# Substitutions in a minibinder against a Lachnospiraceae response regulator

The target is a response regulator transcription factor from Lachnospiraceae, and the sequence used may be a single domain of it. Its site combines a β-strand available for backbone pairing with a neighboring surface of helices and loops rich in aromatic side chains.

Target sequence: YEMCFLKKMGGDADGTIEIVMRSIKESGKVTETVLASFEIKNTEKSESALIFPKLEIHLKEQVVYLNGKPIPMSHNEFFTLLYLAQHPGWVFSKDQIYEAVYHRDGAGVVDNVVCCLIHGLRKKIETEPKRPQYIQTVRGAGYKFIIPEE

Starting minibinder, 92 residues: DDNAIARNLFLLRKTDGSPASILESILIFARALKKVLEPGEPQTIKLDLLSPNLITAETEMSKKKGKKMYKAVKKEAKKFGYSVAYSSPPLQ

The predicted pose of the binder on its target:
Amino acid sequence: YEMCFLKKMGGDADGTIEIVMRSIKESGKVTETVLASFEIKNTEKSESALIFPKLEIHLKEQVVYLNGKPIPMSHNEFFTLLYLAQHPGWVFSKDQIYEAVYHRDGAGVVDNVVCCLIHGLRKKIETEPKRPQYIQTVRGAGYKFIIPEE
Amino acid sequence: DDNAIARNLFLLRKTDGSPASILESILIFARALKKVLEPGEPQTIKLDLLSPNLITAETEMSKKKGKKMYKAVKKEAKKFGYSVAYSSPPLQ
Repeated sequence: YEMCFLKKMGGDADGTIEIVMRSIKESGKVTETVLASFEIKNTEKSESALIFPKLEIHLKEQVVYLNGKPIPMSHNEFFTLLYLAQHPGWVFSKDQIYEAVYHRDGAGVVDNVVCCLIHGLRKKIETEPKRPQYIQTVRGAGYKFIIPEE
Repeated sequence: DDNAIARNLFLLRKTDGSPASILESILIFARALKKVLEPGEPQTIKLDLLSPNLITAETEMSKKKGKKMYKAVKKEAKKFGYSVAYSSPPLQ
């Protein structure tokens, strides 16, 4: 008969877990096949900074550095930037951004609030806010974070 | 081309205020793989506990299989109280 089990490989926080199928034939022969492998990372517990060209986002201190200088911004601007920067290239809708930052449905004010957050962020971190390098608009869909070339 | 291998990114967000769990994510993906996986196709899934309520998952498969995987992951994740966002950018 066949059974599946988890096999831990490596360390507790950064290890690999395999789902293994064990087959026992009528002859008594045992074969094992790896069905899936999970590589586990815990960014929450690592050093709490996202580092990009000229831009650093420090999660524990809740501080953003641009070219080594701390950039003041509102709590909501910081978490908007963090939310986008955690997944470079991922498009987030205005509704998704609003819900992530305010932890609730926007109830009809989402567009204005999110547009103001993005405008304020671009003004603070983009060399040319009208030609942004980090925070890109995806027309009809929302916004994404791009890692600029050095 | 839906048959080309691509990155498949899944964002699992716990919606009820409880902490996200790597173990729950493994169960969700294992159950979803069972519905989508063909025999002899092992998959590597990179899981990252990014914040207390957020787990990201990444795997490489065709866009066609990734869309099937998304549907299956969404169904299984709902049982554990996760919402799921999905994206399939080109492999870099």

At the start, binder strand 3, from Gln43 to Leu49, makes backbone hydrogen bonds along the target from Leu35 to Glu44. Binder helix 1 covers target Ile17, Phe38 and Ile40, while strand 1 reaches target Trp90.

All structures and changes in binding here come from calculation, not experiment. Each step makes substitutions in the baseline, the best binder so far, and they carry forward only if the variant outranks it.

## Step 1: L49K/P89R

Binder Leu49 pairs through its backbone with target Lys41, Thr43 and Glu44 and rests against Asn42. Binder Pro89, in strand 5, has no steady contact. The pair is computed to be favorable and enters the baseline.

Lys49 keeps the backbone bonds and adds a salt bridge to target Glu44, Arg89 lies against target Trp90, and binder Ser87 gains a hydrogen bond to the backbone of target Val91. Either the charge pairing or the added packing could explain the gain.

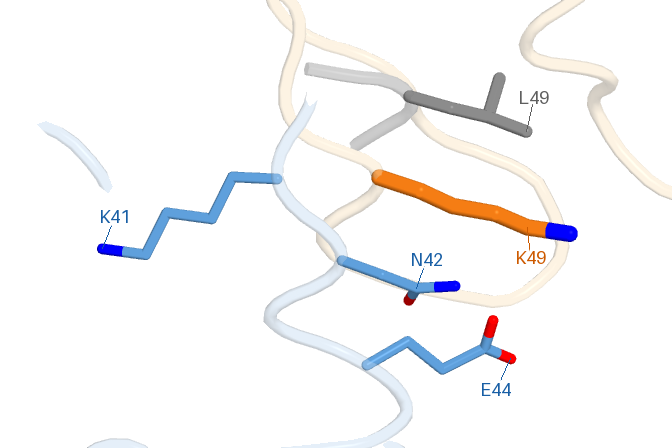
L49K beside target Lys41, Asn42 and Glu44, with the old side chain gray, the new one orange and target residues blue. Here and below, any dashes link polar atoms that lie close in one sampled model; the text follows the consensus of the predictions, so the two can differ.

## Step 2: L47I/T56A

Binder Leu47 contacts target Phe38 and pairs with the backbone of Glu39 and Lys41; Thr56, in binder strand 4, meets target His87. The variant ranks far worse and has no reliable bound model. Isoleucine's branch near the backbone may fit poorly against Phe38, or alanine may be too short to reach His87.

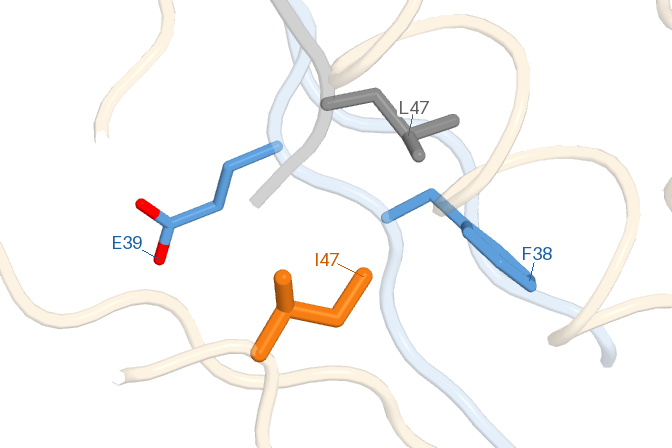
L47I, overlaid on the baseline pose, with target Phe38 and Glu39.

## Step 3: T15N/P42M/D48Y/S83T

Binder Thr15 and Ser83 both touch target His103, and binder Pro42 grazes target Val34 and Leu35. Asp48, in binder strand 3, leans on target Lys41 and hydrogen-bonds to the side chain and backbone of Thr43. The calculation disfavors this set and leaves its placement uncertain. Losing aspartate's short-range hydrogen bonds is one plausible cause among several.

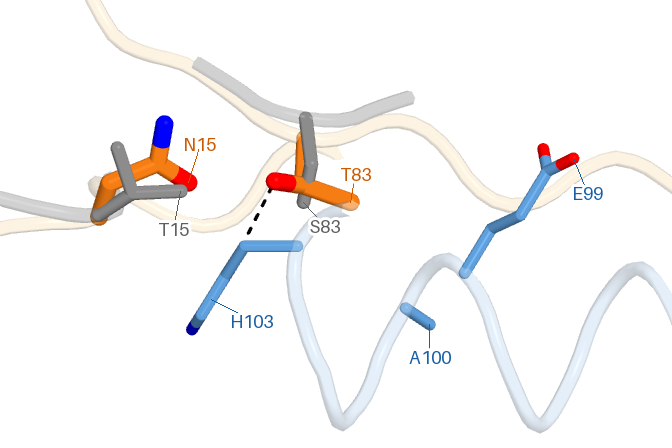
S83T and T15N near target Glu99, Ala100 and His103.

## Step 4: K34L/T44N

Lys34, in binder helix 1, has no lasting contact, while Thr44 in strand 3 sits against target Glu39. The change is predicted to be neutral. Asn44 hydrogen-bonds to target Ser37, Leu34 brushes target Cys4 and Leu35, and binder Pro42 settles against target Val34. These contacts may simply offset the one given up.

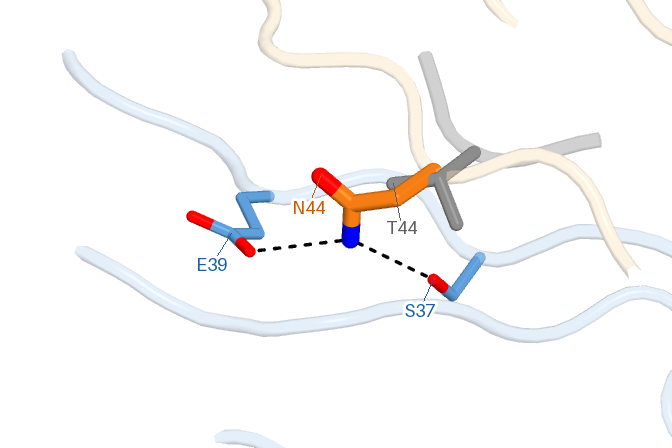
T44N with target Ser37 and Glu39.

## Step 5: R13T/L50F/N53M/S83Y

Arg13, in binder strand 1, touches target Phe79 and His103 and bonds to the Ala100 backbone. Binder Leu50 meets target Thr43 and Gln86, binder Ser83 meets target His103, and the binder's loop residue Asn53 has no steady partner. The variant ranks about level with the baseline.

Thr13 retains only His103, Phe50 additionally reaches the target's own Leu50, Tyr83 hydrogen-bonds to target Glu99, and Met53 stays unengaged. Gains and losses may cancel.

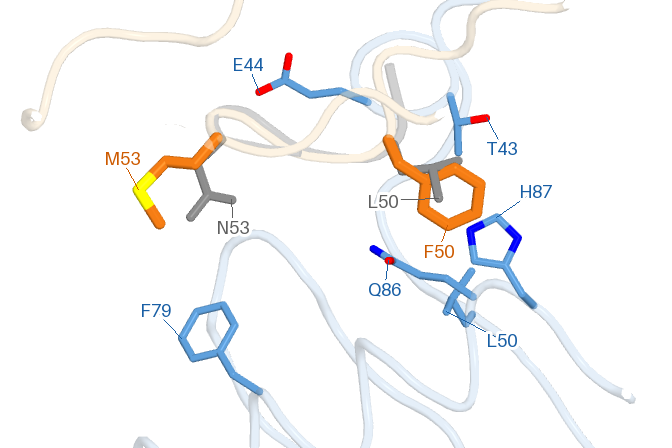
L50F and N53M with target Thr43, Glu44, Leu50, Phe79, Gln86 and His87.

## Step 6: L9I/L33D

Binder Leu9 nestles among target His87, Trp90 and Phe92, and Leu33 in binder helix 1 skims target Ala36. The calculation shows no clear preference. Neither new residue holds a contact, and the pose shifts: binder Arg7, Arg13 and Thr56 lose packing while Leu47 gains target Ile40. The contacts do not explain why these losses cost so little.

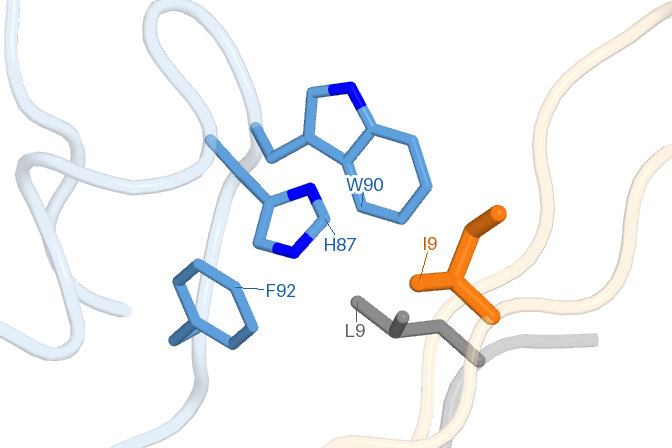
L9I with target His87, Trp90 and Phe92.

## Step 7: R13I/F29I/P42W/D48Q

Binder Arg13 spans target Phe79, Ala100 and His103, and Phe29 in binder helix 1 rests on target Phe38. Binder Pro42 lies near target Val34 and Leu35, and binder Asp48 holds target Lys41 and Thr43. This combination underperforms in silico, with no dependable pose. Glutamine is longer than aspartate and uncharged, which may upset the Thr43 bonds, though the other substitutions could contribute.

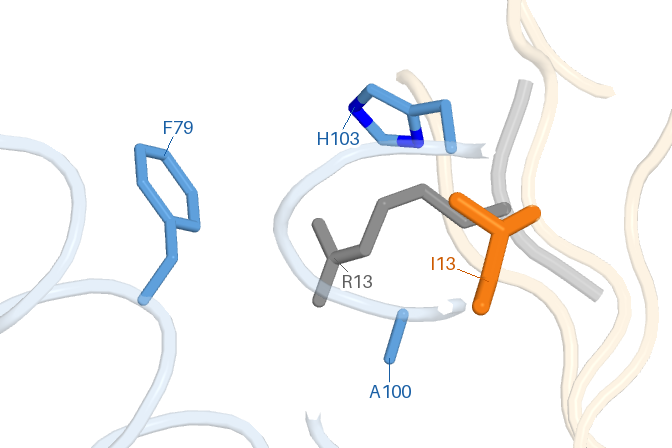
R13I with target Phe79, Ala100 and His103.

## Step 8: Q43M/D48E

In binder strand 3, Gln43 pairs with the backbone of target Ser37, and Asp48 bonds to target Thr43. The substitutions are predicted to be deleterious, and the binding geometry is unresolved. Methionine can make the same backbone bonds and glutamate keeps the charge, so the extra length at position 48 is the likelier cause.

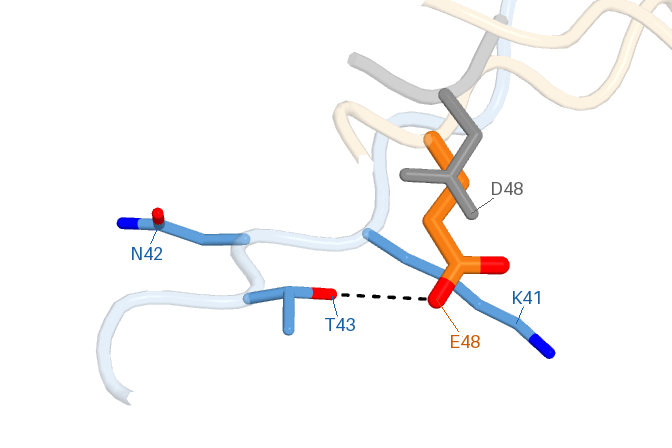
D48E with target Lys41, Asn42 and Thr43.

## Step 9: K49R/P52D

Binder Lys49 forms a salt bridge with target Glu44, which Pro52 in the following binder loop also touches. The variant ranks worse and cannot be placed with confidence. Asp52 would put a negative charge near Glu44 and remove proline's rigidity; arginine may also fit less well than lysine.

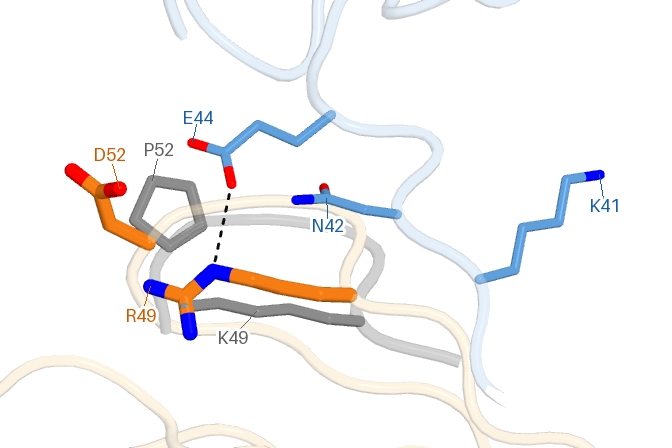
K49R and P52D with target Lys41, Asn42 and Glu44.

## Step 10: K49P/K63E

Binder Lys49 also bonds through its backbone to target Lys41, Thr43 and Glu44, whereas Lys63 in binder helix 2 has no steady contact. The result is computed to be unfavorable, and no trustworthy pose emerges. Proline lacks both an amide hydrogen and a charge, so it probably disrupts the strand pairing along with the salt bridge.

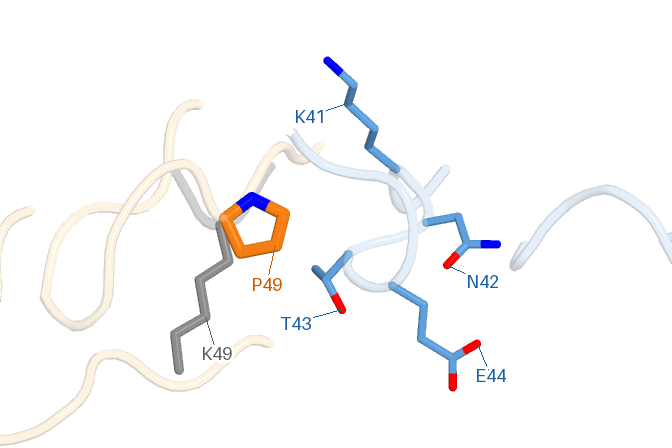
K49P with target Lys41, Asn42, Thr43 and Glu44.

## Step 11: L47F/Y86K

Binder Leu47 sits against target Phe38, and the backbone of Tyr86, in binder strand 5, bonds to target Gln96. The pair is disfavored by the calculation, and its contacts are uncertain. Since lysine could keep a backbone bond, crowding by phenylalanine at position 47 seems the more likely problem.

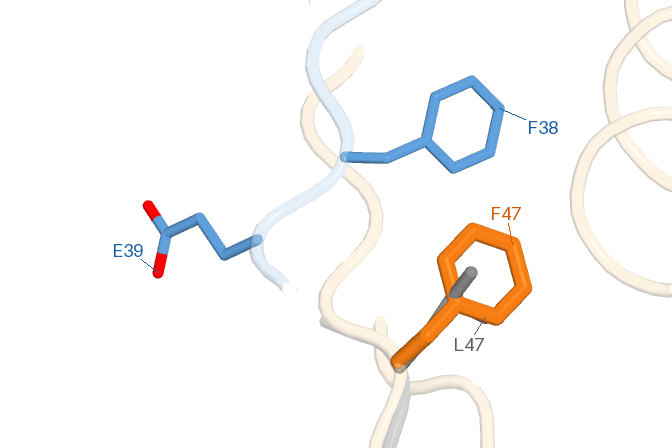
L47F, overlaid on the baseline pose, with target Phe38 and Glu39.

## Step 12: K49E/R89N

Binder Lys49 pairs its charge with target Glu44, and binder Arg89 covers target Trp90. The variant underperforms in silico and lacks a convincing bound arrangement. Glutamate would be expected to repel Glu44, and asparagine offers the tryptophan less surface.

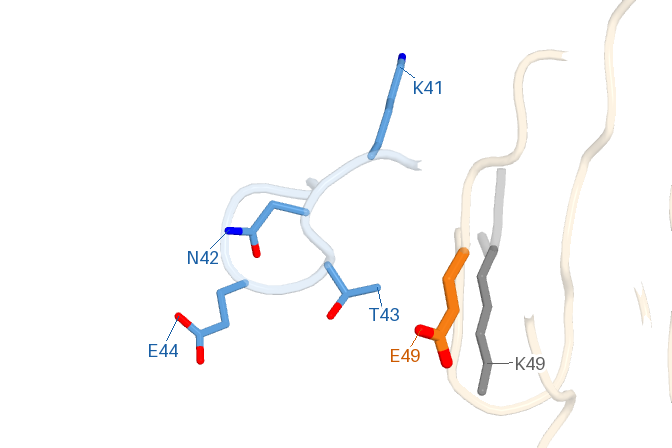
K49E with target Lys41, Asn42, Thr43 and Glu44.

## Step 13: D48F/R89S

Binder Asp48 hydrogen-bonds to target Thr43, while binder Arg89 lies on target Trp90. These substitutions are predicted to be strongly deleterious, with no reliable pose. A phenyl ring cannot replace aspartate's hydrogen bonds, and shortening residue 89 may add to the loss.

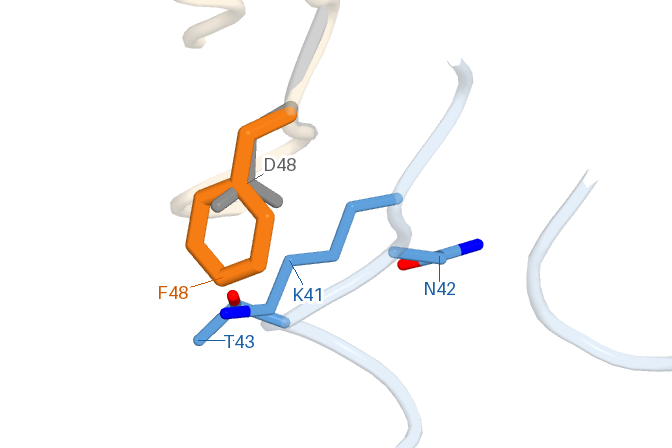
D48F, overlaid on the baseline pose, with target Lys41, Asn42 and Thr43.

## Step 14: T15H/Y86Q

Thr15, in a binder loop, touches target His103, and binder Tyr86 bonds through its backbone to target Gln96. The ranking is essentially unchanged. Both contacts survive, and binder Arg13 picks up target Tyr83. Position 86 probably tolerates glutamine because its bond does not involve the side chain.

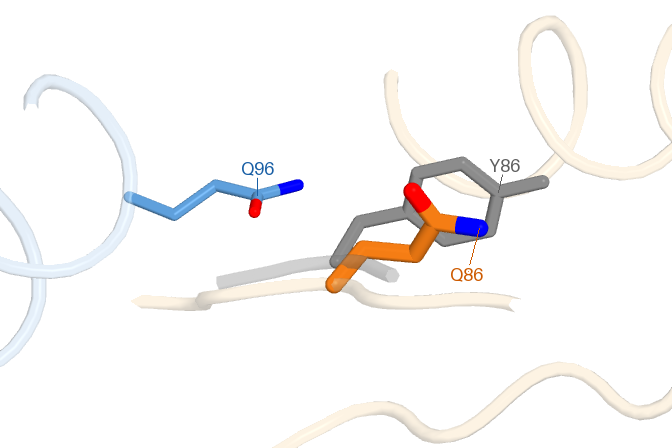
Y86Q with target Gln96.

## Step 15: A30L/L50A

Ala30, in binder helix 1, just reaches target Ile19 and Phe38; binder Leu50 lies against target Thr43 and Gln86. The pair is predicted to be neutral. Leu30 packs more fully on both its partners, Ala50 keeps only glancing contacts, and binder Lys49 gains target Asn42. Better packing in one place may compensate for less in the other.

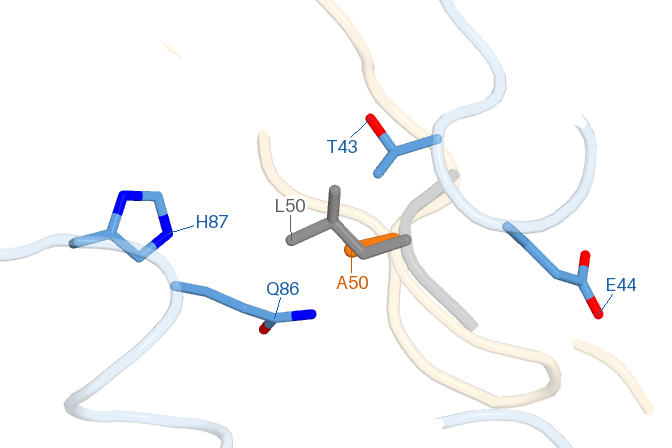
L50A with target Thr43, Glu44, Gln86 and His87.

## Step 16: L11K/R13T/S87A/R89P

In binder strand 1, Leu11 touches target Tyr83 and Arg13 reaches target Phe79, Ala100 and His103. In strand 5, Ser87 contacts target Trp90, Val91 and Phe92, and Arg89 shares Trp90. The variant performs much like the baseline in silico.

Lys11 bonds to the backbone of target Tyr83 and packs against Tyr83, His87 and Phe92, perhaps balancing the disengagement of binder Thr13. Ala87 and Pro89 both touch target Trp90, although binder Arg7 leaves it. Arginine at 89 thus appears dispensable in this setting.

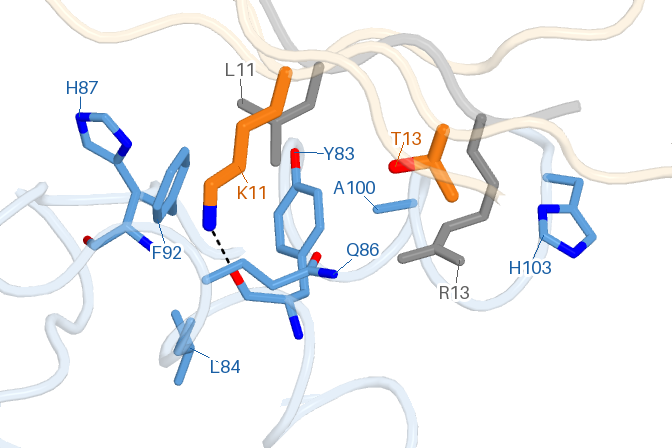
L11K and R13T with target Tyr83, Leu84, Gln86, His87, Phe92, Ala100 and His103.

## Step 17: L11D/A85L

Binder Leu11 and Ala85, on strands 1 and 5, both contact target Tyr83. The variant ranks far better and becomes the baseline.

Asp11 hydrogen-bonds to target His87, and Leu85 extends to target Phe92, Gln96 and Ala100. Binder Arg13 moves from target His103 to Tyr83 and Gln86, while binder Lys49 loses its salt bridge and binder Leu50 its packing on Gln86. Leucine plausibly fills space that alanine leaves open as aspartate supplies a polar partner, but their contributions cannot be separated.

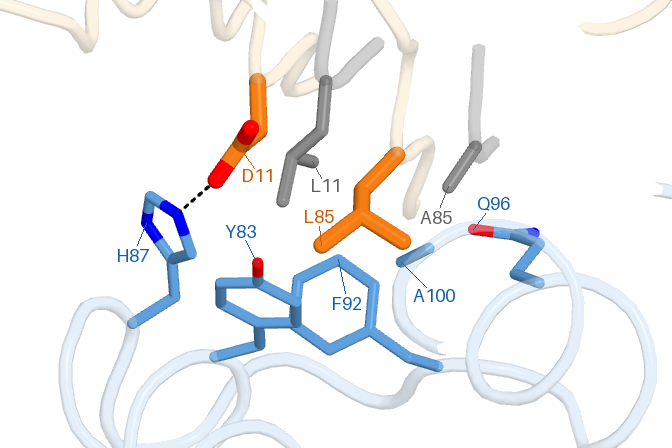
A85L and L11D with target Tyr83, His87, Phe92, Gln96 and Ala100.

## Step 18: D2P/F29L/P42H/S87A

Binder Asp2 has no steady contact, Phe29 rests on target Phe38, and binder Pro42 grazes target Val34 and Leu35. Binder Ser87 touches target Trp90 and Phe92 and bonds to the Val91 backbone. The set is predicted to be beneficial and is kept.

Pro2 remains free, Leu29 retains Phe38, His42 packs against Leu35, and Ala87 keeps only Trp90. Binder Asp11 moves its packing from target His87 to Tyr83 and now hydrogen-bonds to both, while binder Arg13 returns to target His103. The closer fit at position 42 and the added hydrogen bond may help, but no single substitution can be credited.

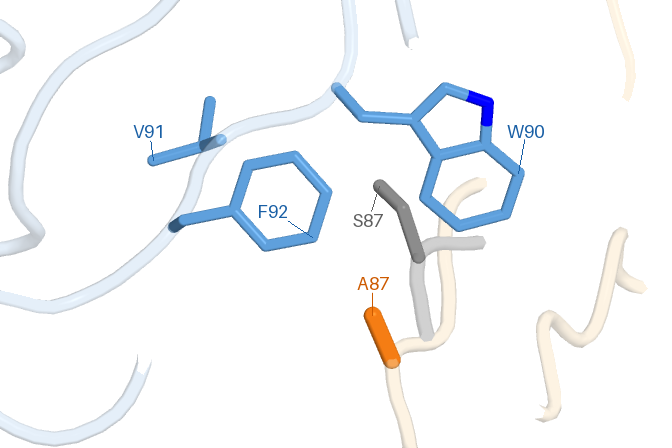
S87A with target Trp90, Val91 and Phe92.

## The final design: D2P/L11D/F29L/P42H/L49K/A85L/S87A/P89R

The best design combines steps 1, 17 and 18. It ranks far better than the start, and its interface is predicted with confidence.

Final sequence: DPNAIARNLFDLRKTDGSPASILESILILARALKKVLEPGEHQTIKLDKLSPNLITAETEMSKKKGKKMYKAVKKEAKKFGYSVLYASRPLQ

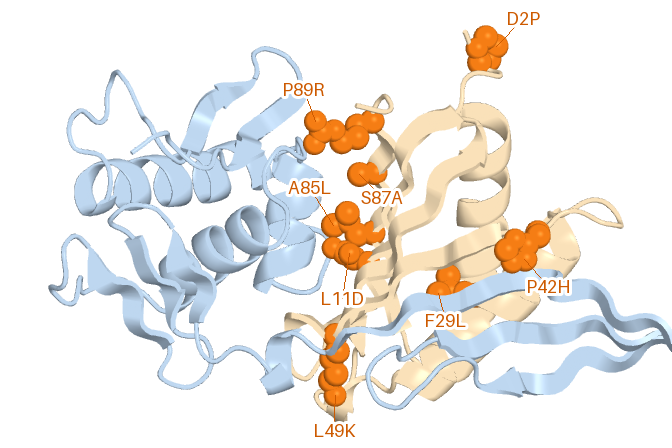
The final complex, with the target pale blue, the binder pale orange and side chains that differ from the start as orange spheres.

## What the target wants from a binder

The predictions favor a strand at binder positions 43 to 49 that pairs with the target's backbone, carrying leucine at 47, aspartate at 48 and lysine at 49, although the lysine's salt bridge is not always present. Beside it, hydrophobic residues at binder positions 22, 26 and 29 cover target Ile40, Ile19 and Phe38.

On the aromatic surface, the calculations favor binder Asp11, bonding to target Tyr83 and His87, together with binder Leu85 against target Tyr83, Phe92 and Gln96. Binder positions 7, 9, 87 and 89 surround target Trp90, with some latitude in side chain. Binder positions 44 and 50 also accept alternatives, and new contacts alone do not ensure better predicted binding.

The predictions argue against isoleucine or phenylalanine at binder position 47, longer or aromatic residues at 48, proline or glutamate at 49, and Arg49 combined with Asp52. Each is tested only alongside other substitutions, but every variant that alters the binder's Leu47, Asp48 or Lys49 ranks below its baseline.